Biochemist: The target is the XMAP215/Dis1/CLASP TOG domain-containing protein from Symbiochloris irregularis.

Target sequence: MAERYQGGLLKAAKQLPLSEQVGHKDWEVRSQAYDGMVAACESAYGSNGAAFLEFGPLLAKTVGDDSARAVGKALDALQAYLLLTTSDQAARIAQPICEVIASGAGTLRHHISTVVHKVGIVCALFVELDQPDAVL

Starting nanobody sequence: EVQLVESGGGLVQPGGSLRLSCAASGFTFSLYIMSWVRQAPGKGLEWVSYIFPTGRSANYADSVKGRFTISRDNSKNTLYLQMNSLRAEDTASYYCARIDQRKGVPDVWGQGTLVTVSS

Predicted starting complex, target first:
């Protein structure tokens, strides 16, 4: 794929609603969305939690990303959310995330060294939030 | 054991530059907001800067904005503070601190490193 075409696709995709970016066919568009979610979590830290309400439901879907290259960034966005949001907001996504992790463990096998580490970090964060069932 | 060890302090002339380092150990450095806090002789603690776990964004006190840059290298478990255009009022002990993100306050401190800005 030519660099001009791919660069134009990524620039145009930034204009889409976040939910459409996360559901986009192109894994590079989804990866870009996950990076944007990290930045948004950081920008929202220390203010009201309104921005975090939008991200929670999306993160439950993103950790099931079928692209090895994109799923690592999806886990980075989840980590940023769990680190920076309120305990109540983090708790709301615990069960959906646990279900995706439990169901998708085999589909993540291809990138086990990188993805397993990031999954371990997420699990440790759920333990800190007193959500150990989300890990199991 | 959780430890933060600062280094790089010293004597510098007004207008000069200095880079502080903070070596972290005993915890997963990449998961924490990290900060610099300073204490001028005989004064209270003054927050200087903090940096998010990814290192991509940071915040600064108005008194140092544009002159100081916080950064981190998560592969080396090290926090940095680049101090430029130093002034006499920047004279202080500089502390590296780990932030408890839920409480928004430091929970682990280093021993500090002294920066003296004087002619």
């Amino acid at each position: 794929m030519a660099e001009r075409y791919q660069g134009g696709l990524l620039k145009a995709a930034k204009q889409l609603p976040l939910s459409e970016q996360v559901g986009h066919k192109d894994w590079e568009v989804r990866s870009q969305a996950y990076d944007g979610m990290v930045a948004a979590c950081e920008s929202a830290y220390g203010s009201n939690g309104a921005a975090f309400l939008e991200f929670g439901p999306l993160l439950a879907k993103t950790v099931g990303d079928d692209s090895a290259r994109a799923v690592g960034k999806a886990l980075d966005a989840l980590q940023a959310y769990l680190l920076l949001t309120t305990s109540d907001q983090a708790a709301r996504i615990a069960q959906p995330i646990c279900e995706v992790i439990a169901s998708g463990a085999g589909t993540l096998r291809h990138h086990i060294s990188t993805v397993v580490h990031k999954v371990g970090i997420v699990c440790a964060l759920f333990v800190e939030l007193d959500q150990p069932d989300a890990v199991l | 054991e959780v430890q933060l060890v600062e280094s790089g302090g010293g004597l510098v002339q007004p207008g000069g530059s200095l880079r502080l380092s903070c070596a972290a150990s005993g915890f997963t450095f990449s998961l924490y907001i990290m900060s610099w806090v300073r204490q001028a002789p005989g004064k209270g603690l003054e927050w200087v800067s903090y940096i998010f776990p990814t290192g991509r964004s940071a915040n600064y006190a108005d008194s140092v904005k544009g002159r100081f840059t916080i950064s981190r290298d998560n592969s080396k478990n090290t926090l940095y503070l680049q101090m430029n255009s130093l002034r006499a009022e920047d004279t202080a002990s500089y502390y590296c601190a780990r932030i408890d993100q839920r409480k928004g306050v430091p929970d682990v401190w280093g021993q500090g490193t002294l920066v003296t800005v004087s002619s």

Structural biologist: Every structure here, and every gain, loss or lack of change, is computed rather than measured.

Biochemist: What does T54L+R102K do to the nanobody?

Structural biologist: T54 in CDR2 hydrogen-bonds to target E42, and R102 in CDR3 to the backbone of target L82 and L83. The variant ranks better and becomes the current lead. L54 rests against target V38 and D76, while K102 keeps the backbone bonds and adds target T85. Binder S30 gains a backbone bond to target Q79, and binder R56 a salt bridge to target D76. Nonpolar packing may suit position 54, though either edit could be responsible.

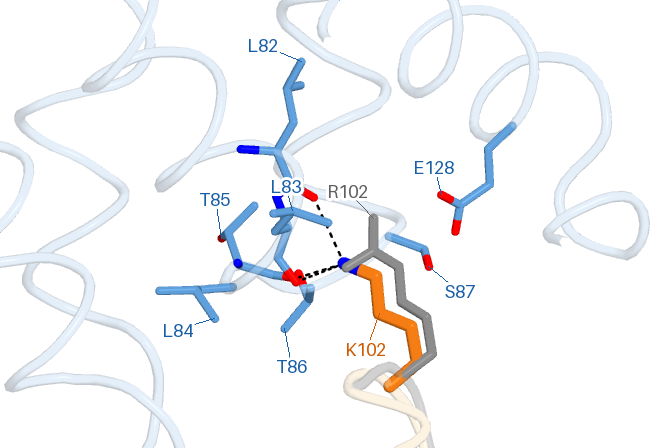
R102K beside target L82, L83 and T85, with the old side chain gray, the new one orange and target residues blue. Each close-up shows one of several predicted models, with close polar atoms joined by dashes; the discussion ignores those that don't recur across predictions.

Biochemist: What about L31Y+I33A+R98Y?

Structural biologist: In CDR1, L31 lies against target I121 and L125, and I33 against target Y45. R98 in CDR3 has no consistent partner. The calculation strongly disfavors this variant and cannot place it reliably. Tyrosine may crowd one hydrophobic patch while alanine uncovers another.

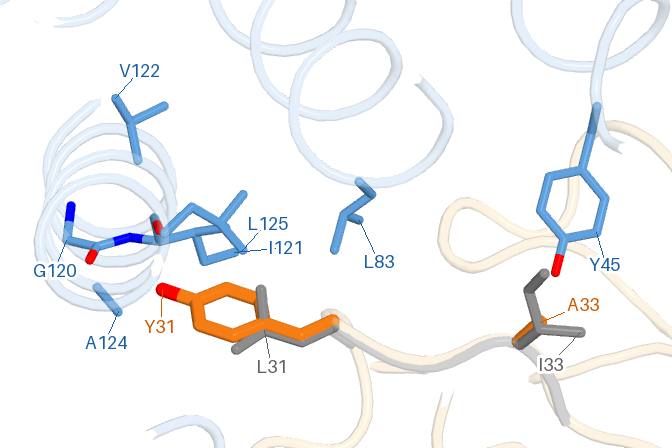
L31Y+I33A, overlaid on the earlier pose, near target Y45, I121 and L125.

Biochemist: And F52V+S57E, both in CDR2?

Structural biologist: F52 contacts target E42, Y45 and L84, and S57 hydrogen-bonds to that same E42. This ranks far worse, with no dependable binding geometry. Valine probably covers too little surface, and glutamate could repel target E42.

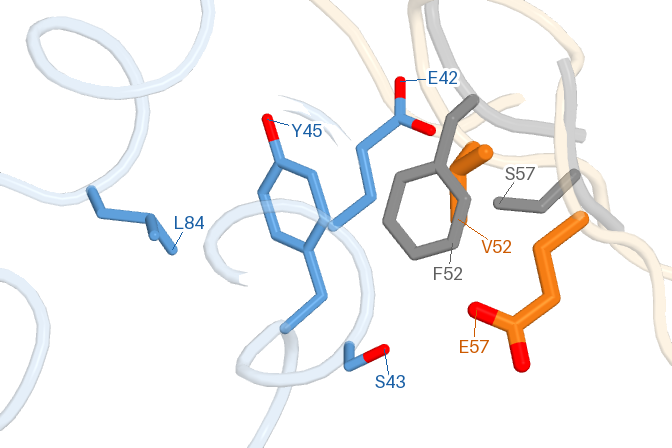
F52V+S57E near target E42, Y45 and L84.

Biochemist: How does L31R+Y50W fare?

Structural biologist: L31 sits on target I121 and L125, while Y50 in CDR2 grazes target Y45. The pair is heavily disfavored, and its placement is uncertain. A charge on the hydrophobic patch could be costly, as could tryptophan's bulk.

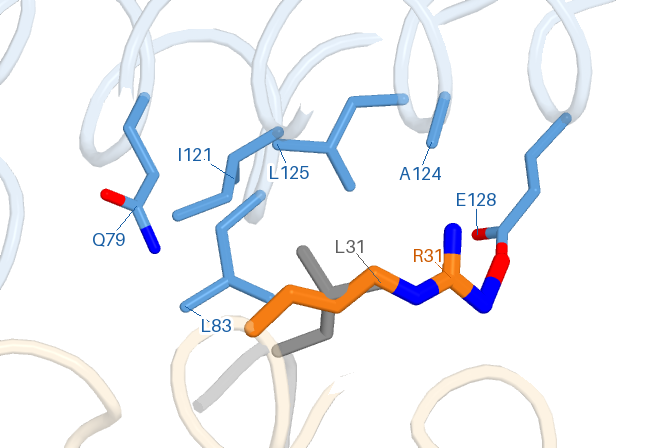
L31R near target I121, A124 and L125.

Biochemist: What happens with P53W+Q101F?

Structural biologist: P53 in CDR2 leans on target L83, and the backbone of Q101 in CDR3 bonds to target Y45. The variant ranks much worse, and no clear pose emerges. The large rings may not fit, and losing proline may loosen CDR2.

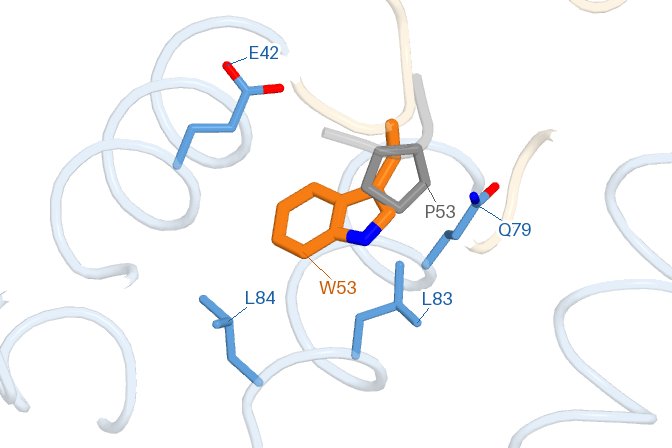
P53W near target Q79, L83 and L84.

Biochemist: And R56L+R98N?

Structural biologist: R56 in CDR2 forms salt bridges with target D35 and D76 and lies along V38; binder R98 has no lasting target contact. The calculation strongly disfavors the change. L56 only brushes target V38 and E42, and N98 remains unengaged. Losing the positive charge between the aspartates is the likeliest cause.

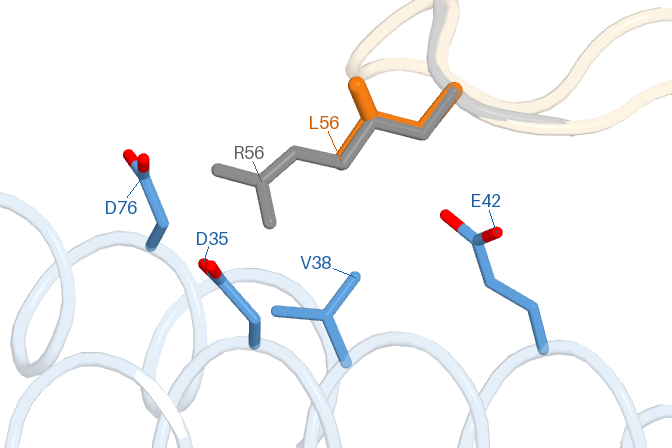
R56L among target D35, V38, E42 and D76.

Biochemist: What comes of L54S+V105Y?

Structural biologist: L54 touches target V38 and D76, whereas V105 in CDR3 has no regular partner. This ranks worse. S54 hydrogen-bonds to target E42, and Y105 finds no steady contact. The binder loses its S30 bond to target Q79, L31 contact with target L125 and R56 bridge to target D76, so leucine may help seat the surrounding loops.

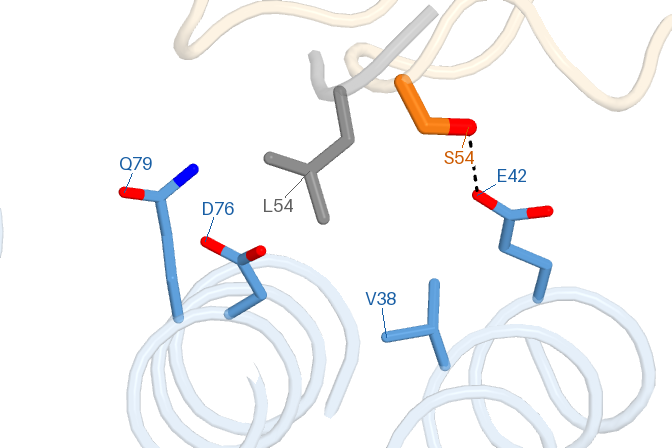
L54S near target V38, E42 and D76.

Biochemist: How about Y32W+F52I?

Structural biologist: Y32 in CDR1 skims target L136, and F52 meets target E42, Y45 and L84. The variant ranks far worse and lacks a trustworthy pose. As with valine, a branched side chain may replace the flat ring at 52 poorly, although tryptophan could also interfere.

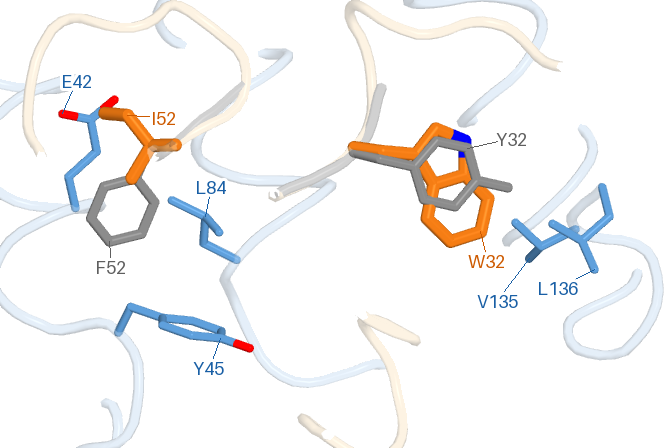
Y32W+F52I, overlaid on the earlier pose, near target E42, Y45, L84 and L136.

Biochemist: And L31H+Y32W+R56H?

Structural biologist: L31 covers target I121 and L125, Y32 just reaches target L136, and R56 bridges target D35 and D76. The combination is strongly disfavored, with its position unresolved. Histidine is plausibly too polar for 31 and too short and weakly charged for 56.

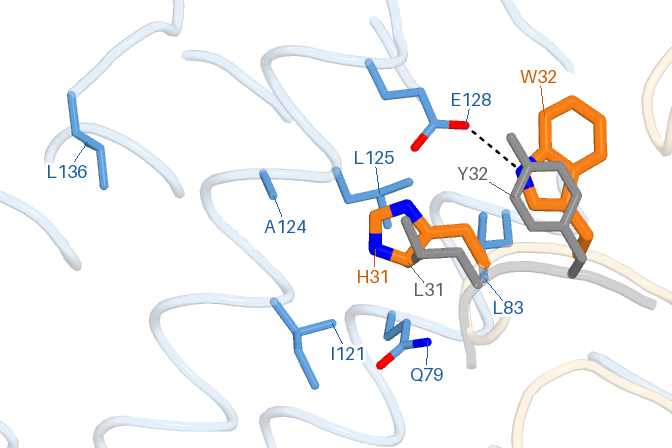
L31H+Y32W near target I121, L125 and L136.

Biochemist: What does T28L+S30D+Q101P do?

Structural biologist: In CDR1, T28 has no stable contact and the S30 backbone bonds to target Q79. The Q101 backbone bonds to target Y45. The calculation favors this variant, making it the current lead. Both backbone bonds persist. D30 adds a hydrogen bond to target H117 and contact with I121, P101 settles against target L83 and L84, and L28 grazes target A124. The added contacts probably help, and proline may steady CDR3, but the contributions are not separable.

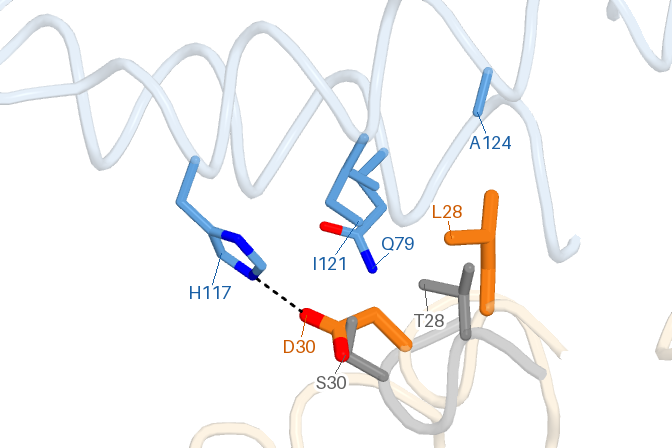
T28L+S30D near target Q79, H117, I121 and A124.

Biochemist: Where does D30V+F52M+S57N land?

Structural biologist: D30 bonds to target Q79 and H117, F52 contacts target E42, Y45 and L84, and S57 bonds to target E42. It ranks worse. M52 keeps the same partners and N57 engages target E42 and S43, but V30 loses the bond to target H117, and binder R56 its bridge to target D76. Those losses may outweigh CDR2's new backbone bonds to target E42.

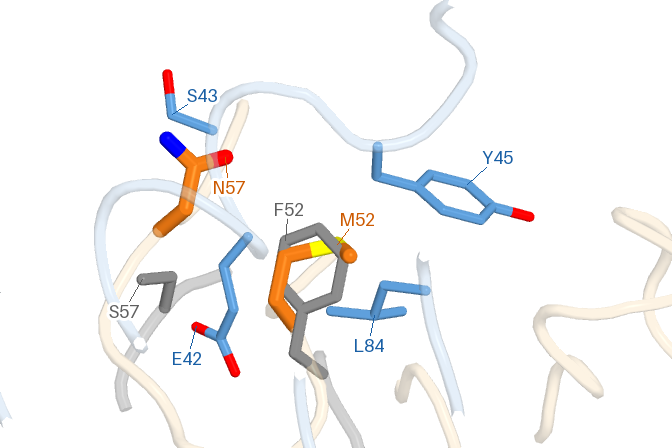
F52M+S57N near target E42, S43, Y45 and L84.

Biochemist: And L28T+L54S?

Structural biologist: L28 lightly touches target A124, while L54 lies against target V38, D76 and Q79. The pair is disfavored. T28 has no steady partner, and S54 again bonds to target E42. Both serine variants suggest that this bond is worth less than leucine's packing.

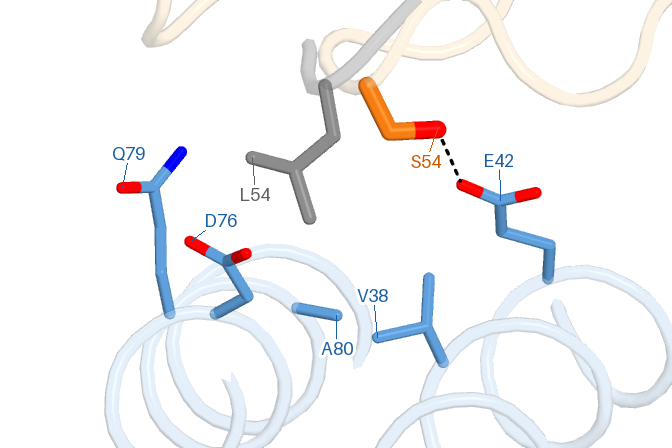
L54S near target V38, E42, D76 and Q79.

Biochemist: What about D30T+L31D+P101L?

Structural biologist: D30 bonds to target Q79 and H117, L31 now contacts target L83 and L125, and P101 engages target Y45, L83 and L84. This ranks much worse. T30 retains only the backbone bond to target Q79, and D31 trades hydrophobic contacts for bonds to target Q79 and H117. L101 touches target Y45 and L83 but lacks the backbone bond. The new polar contacts apparently cannot repay the lost packing.

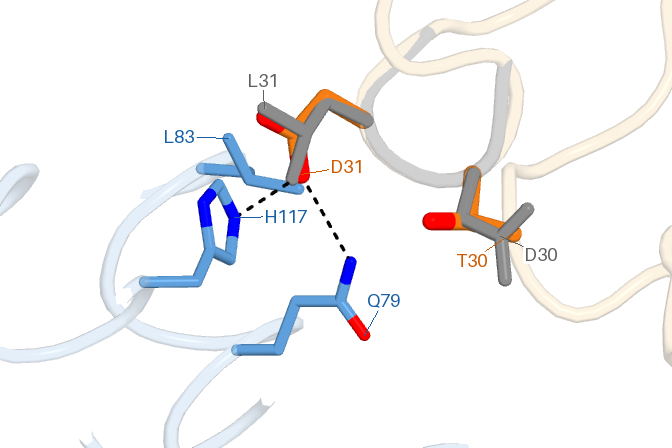
D30T+L31D near target Q79, L83 and H117, with the old binder overlaid on the new pose.

Biochemist: How does S57Q+G104R fare?

Structural biologist: S57 hydrogen-bonds to target E42, and G104 in CDR3 scarcely reaches target Y45. The variant ranks better and is now the current lead. Q57 lies along target E42 and bonds to S43. R104 rests on target Y45 and bonds to the backbone of L83, L84 and T85. The pose shifts, moving binder L31 onto target I121 and A124. Longer reach may help at both positions, and arginine's hydrogen-bond donors suit the free carbonyls at a helix end.

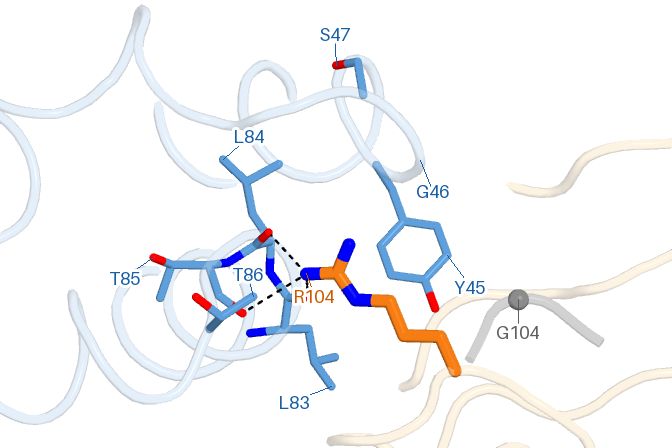
G104R near target Y45, L83, L84 and T85.

Biochemist: And R56H+K102H?

Structural biologist: R56 bridges target D35 and D76, though near the like-charged K73, and binder K102 now pairs with target D130. The calculation heavily disfavors the variant. In a shifted pose, H56 only skims target V38 and E42, and H102 bonds to the backbone of target L82 and L83. Losing salt bridges at both sites is the probable reason.

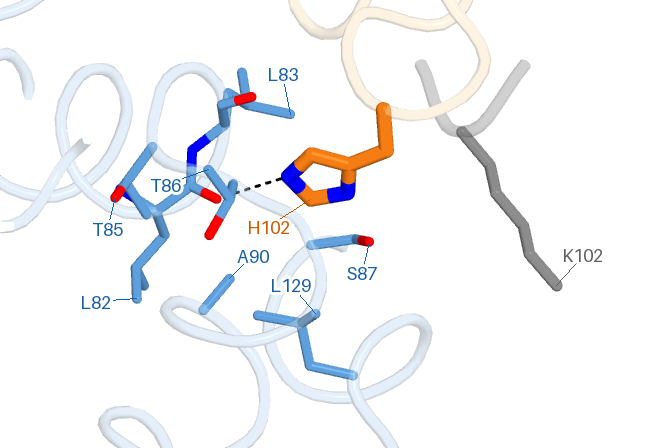
K102H near target L82, L83 and T85, with the old binder overlaid on the new pose.

Biochemist: What happens with F52M+R56H?

Structural biologist: F52 sits against target E42 and Y45, and R56 pairs with target D35 and D76. This ranks far worse. M52 keeps those partners and adds target L84, while H56 touches target V38 and A39 and makes a backbone bond to E42. Fresh contacts again seem a poor substitute for salt bridges, and CDR1 loses some packing too.

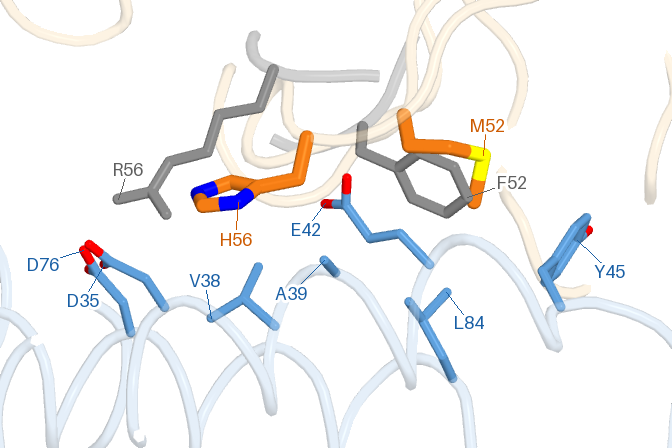
F52M+R56H near target D35, V38, E42, Y45 and D76.

Biochemist: And L28V+Y32H+R104F?

Structural biologist: L28 now contacts target I121, Y32 brushes target E128, and R104 engages target Y45 and the L83 to T85 backbone. The set is strongly disfavored. V28 and H32 make only glancing contact. F104 still lies on target Y45, but its ring cannot donate arginine's hydrogen bonds, which likely explains part of the drop.

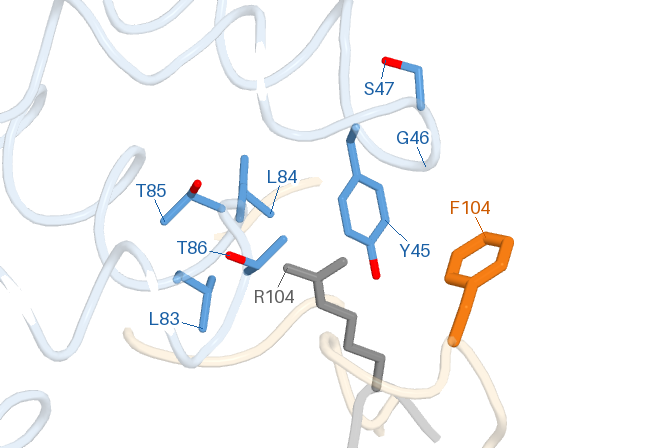
R104F near target Y45, L83, L84 and T85.

Biochemist: What does F52Y+P53V do?

Structural biologist: F52 contacts target E42 and Y45, and P53 target L83. The variant ranks much worse. Both new residues keep those partners, and Y52 adds target L84 and a bond to the E42 backbone. The pose shifts, parting binder L31 from target A124 and binder Y50 from target Y45, but the contacts do not clearly explain so large a fall.

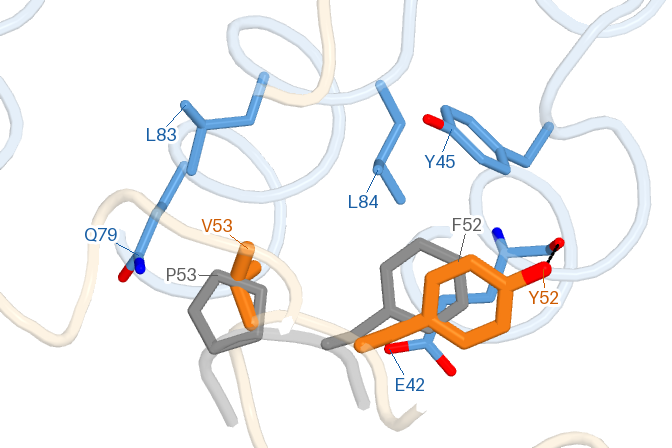
F52Y+P53V near target E42, Y45, L83 and L84.

Biochemist: Which design is best overall?

Structural biologist: The one carrying T28L+S30D+T54L+S57Q+Q101P+R102K+G104R. It ranks far better than the start, and its interface is predicted with confidence.

Final sequence: EVQLVESGGGLVQPGGSLRLSCAASGFLFDLYIMSWVRQAPGKGLEWVSYIFPLGRQANYADSVKGRFTISRDNSKNTLYLQMNSLRAEDTASYYCARIDPKKRVPDVWGQGTLVTVSS

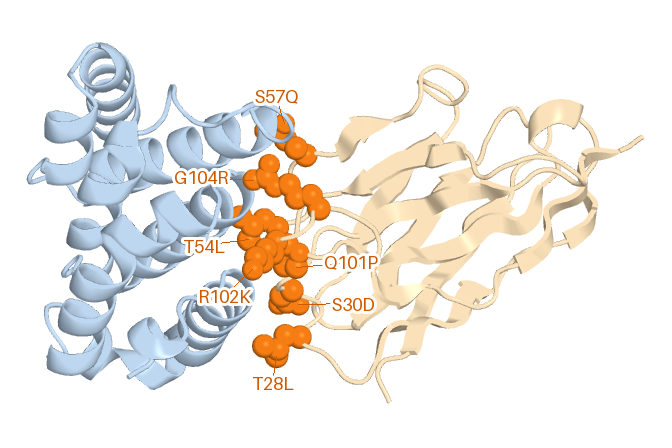
The final complex, with the target pale blue, the binder pale orange and side chains that differ from the start as orange spheres.

Biochemist: So what does this target want from a binder?

Structural biologist: The edits all come in groups, so individual preferences are inferences. The predictions favor long, positive side chains on the binder: R56 between target D35 and D76, K102 by target D130, and R104 across target Y45 and the L83 to T85 backbone. They favor nonpolar packing from L28 and L31 on the target helix bearing I121 and L125, F52 and I33 on target Y45, P53 on target L83, L54 by target V38, and P101 by target L125 and E128. Hydrogen bonds from D30 to target H117 and Q57 to target S43 complete the picture.

They disfavor variants that remove the binder's charge at 56, put charged or aromatic residues at 31, replace F52 or P53, shrink 54 to serine, or put phenylalanine at 104. Extra hydrogen bonds do not appear to compensate for lost salt bridges or hydrophobic packing.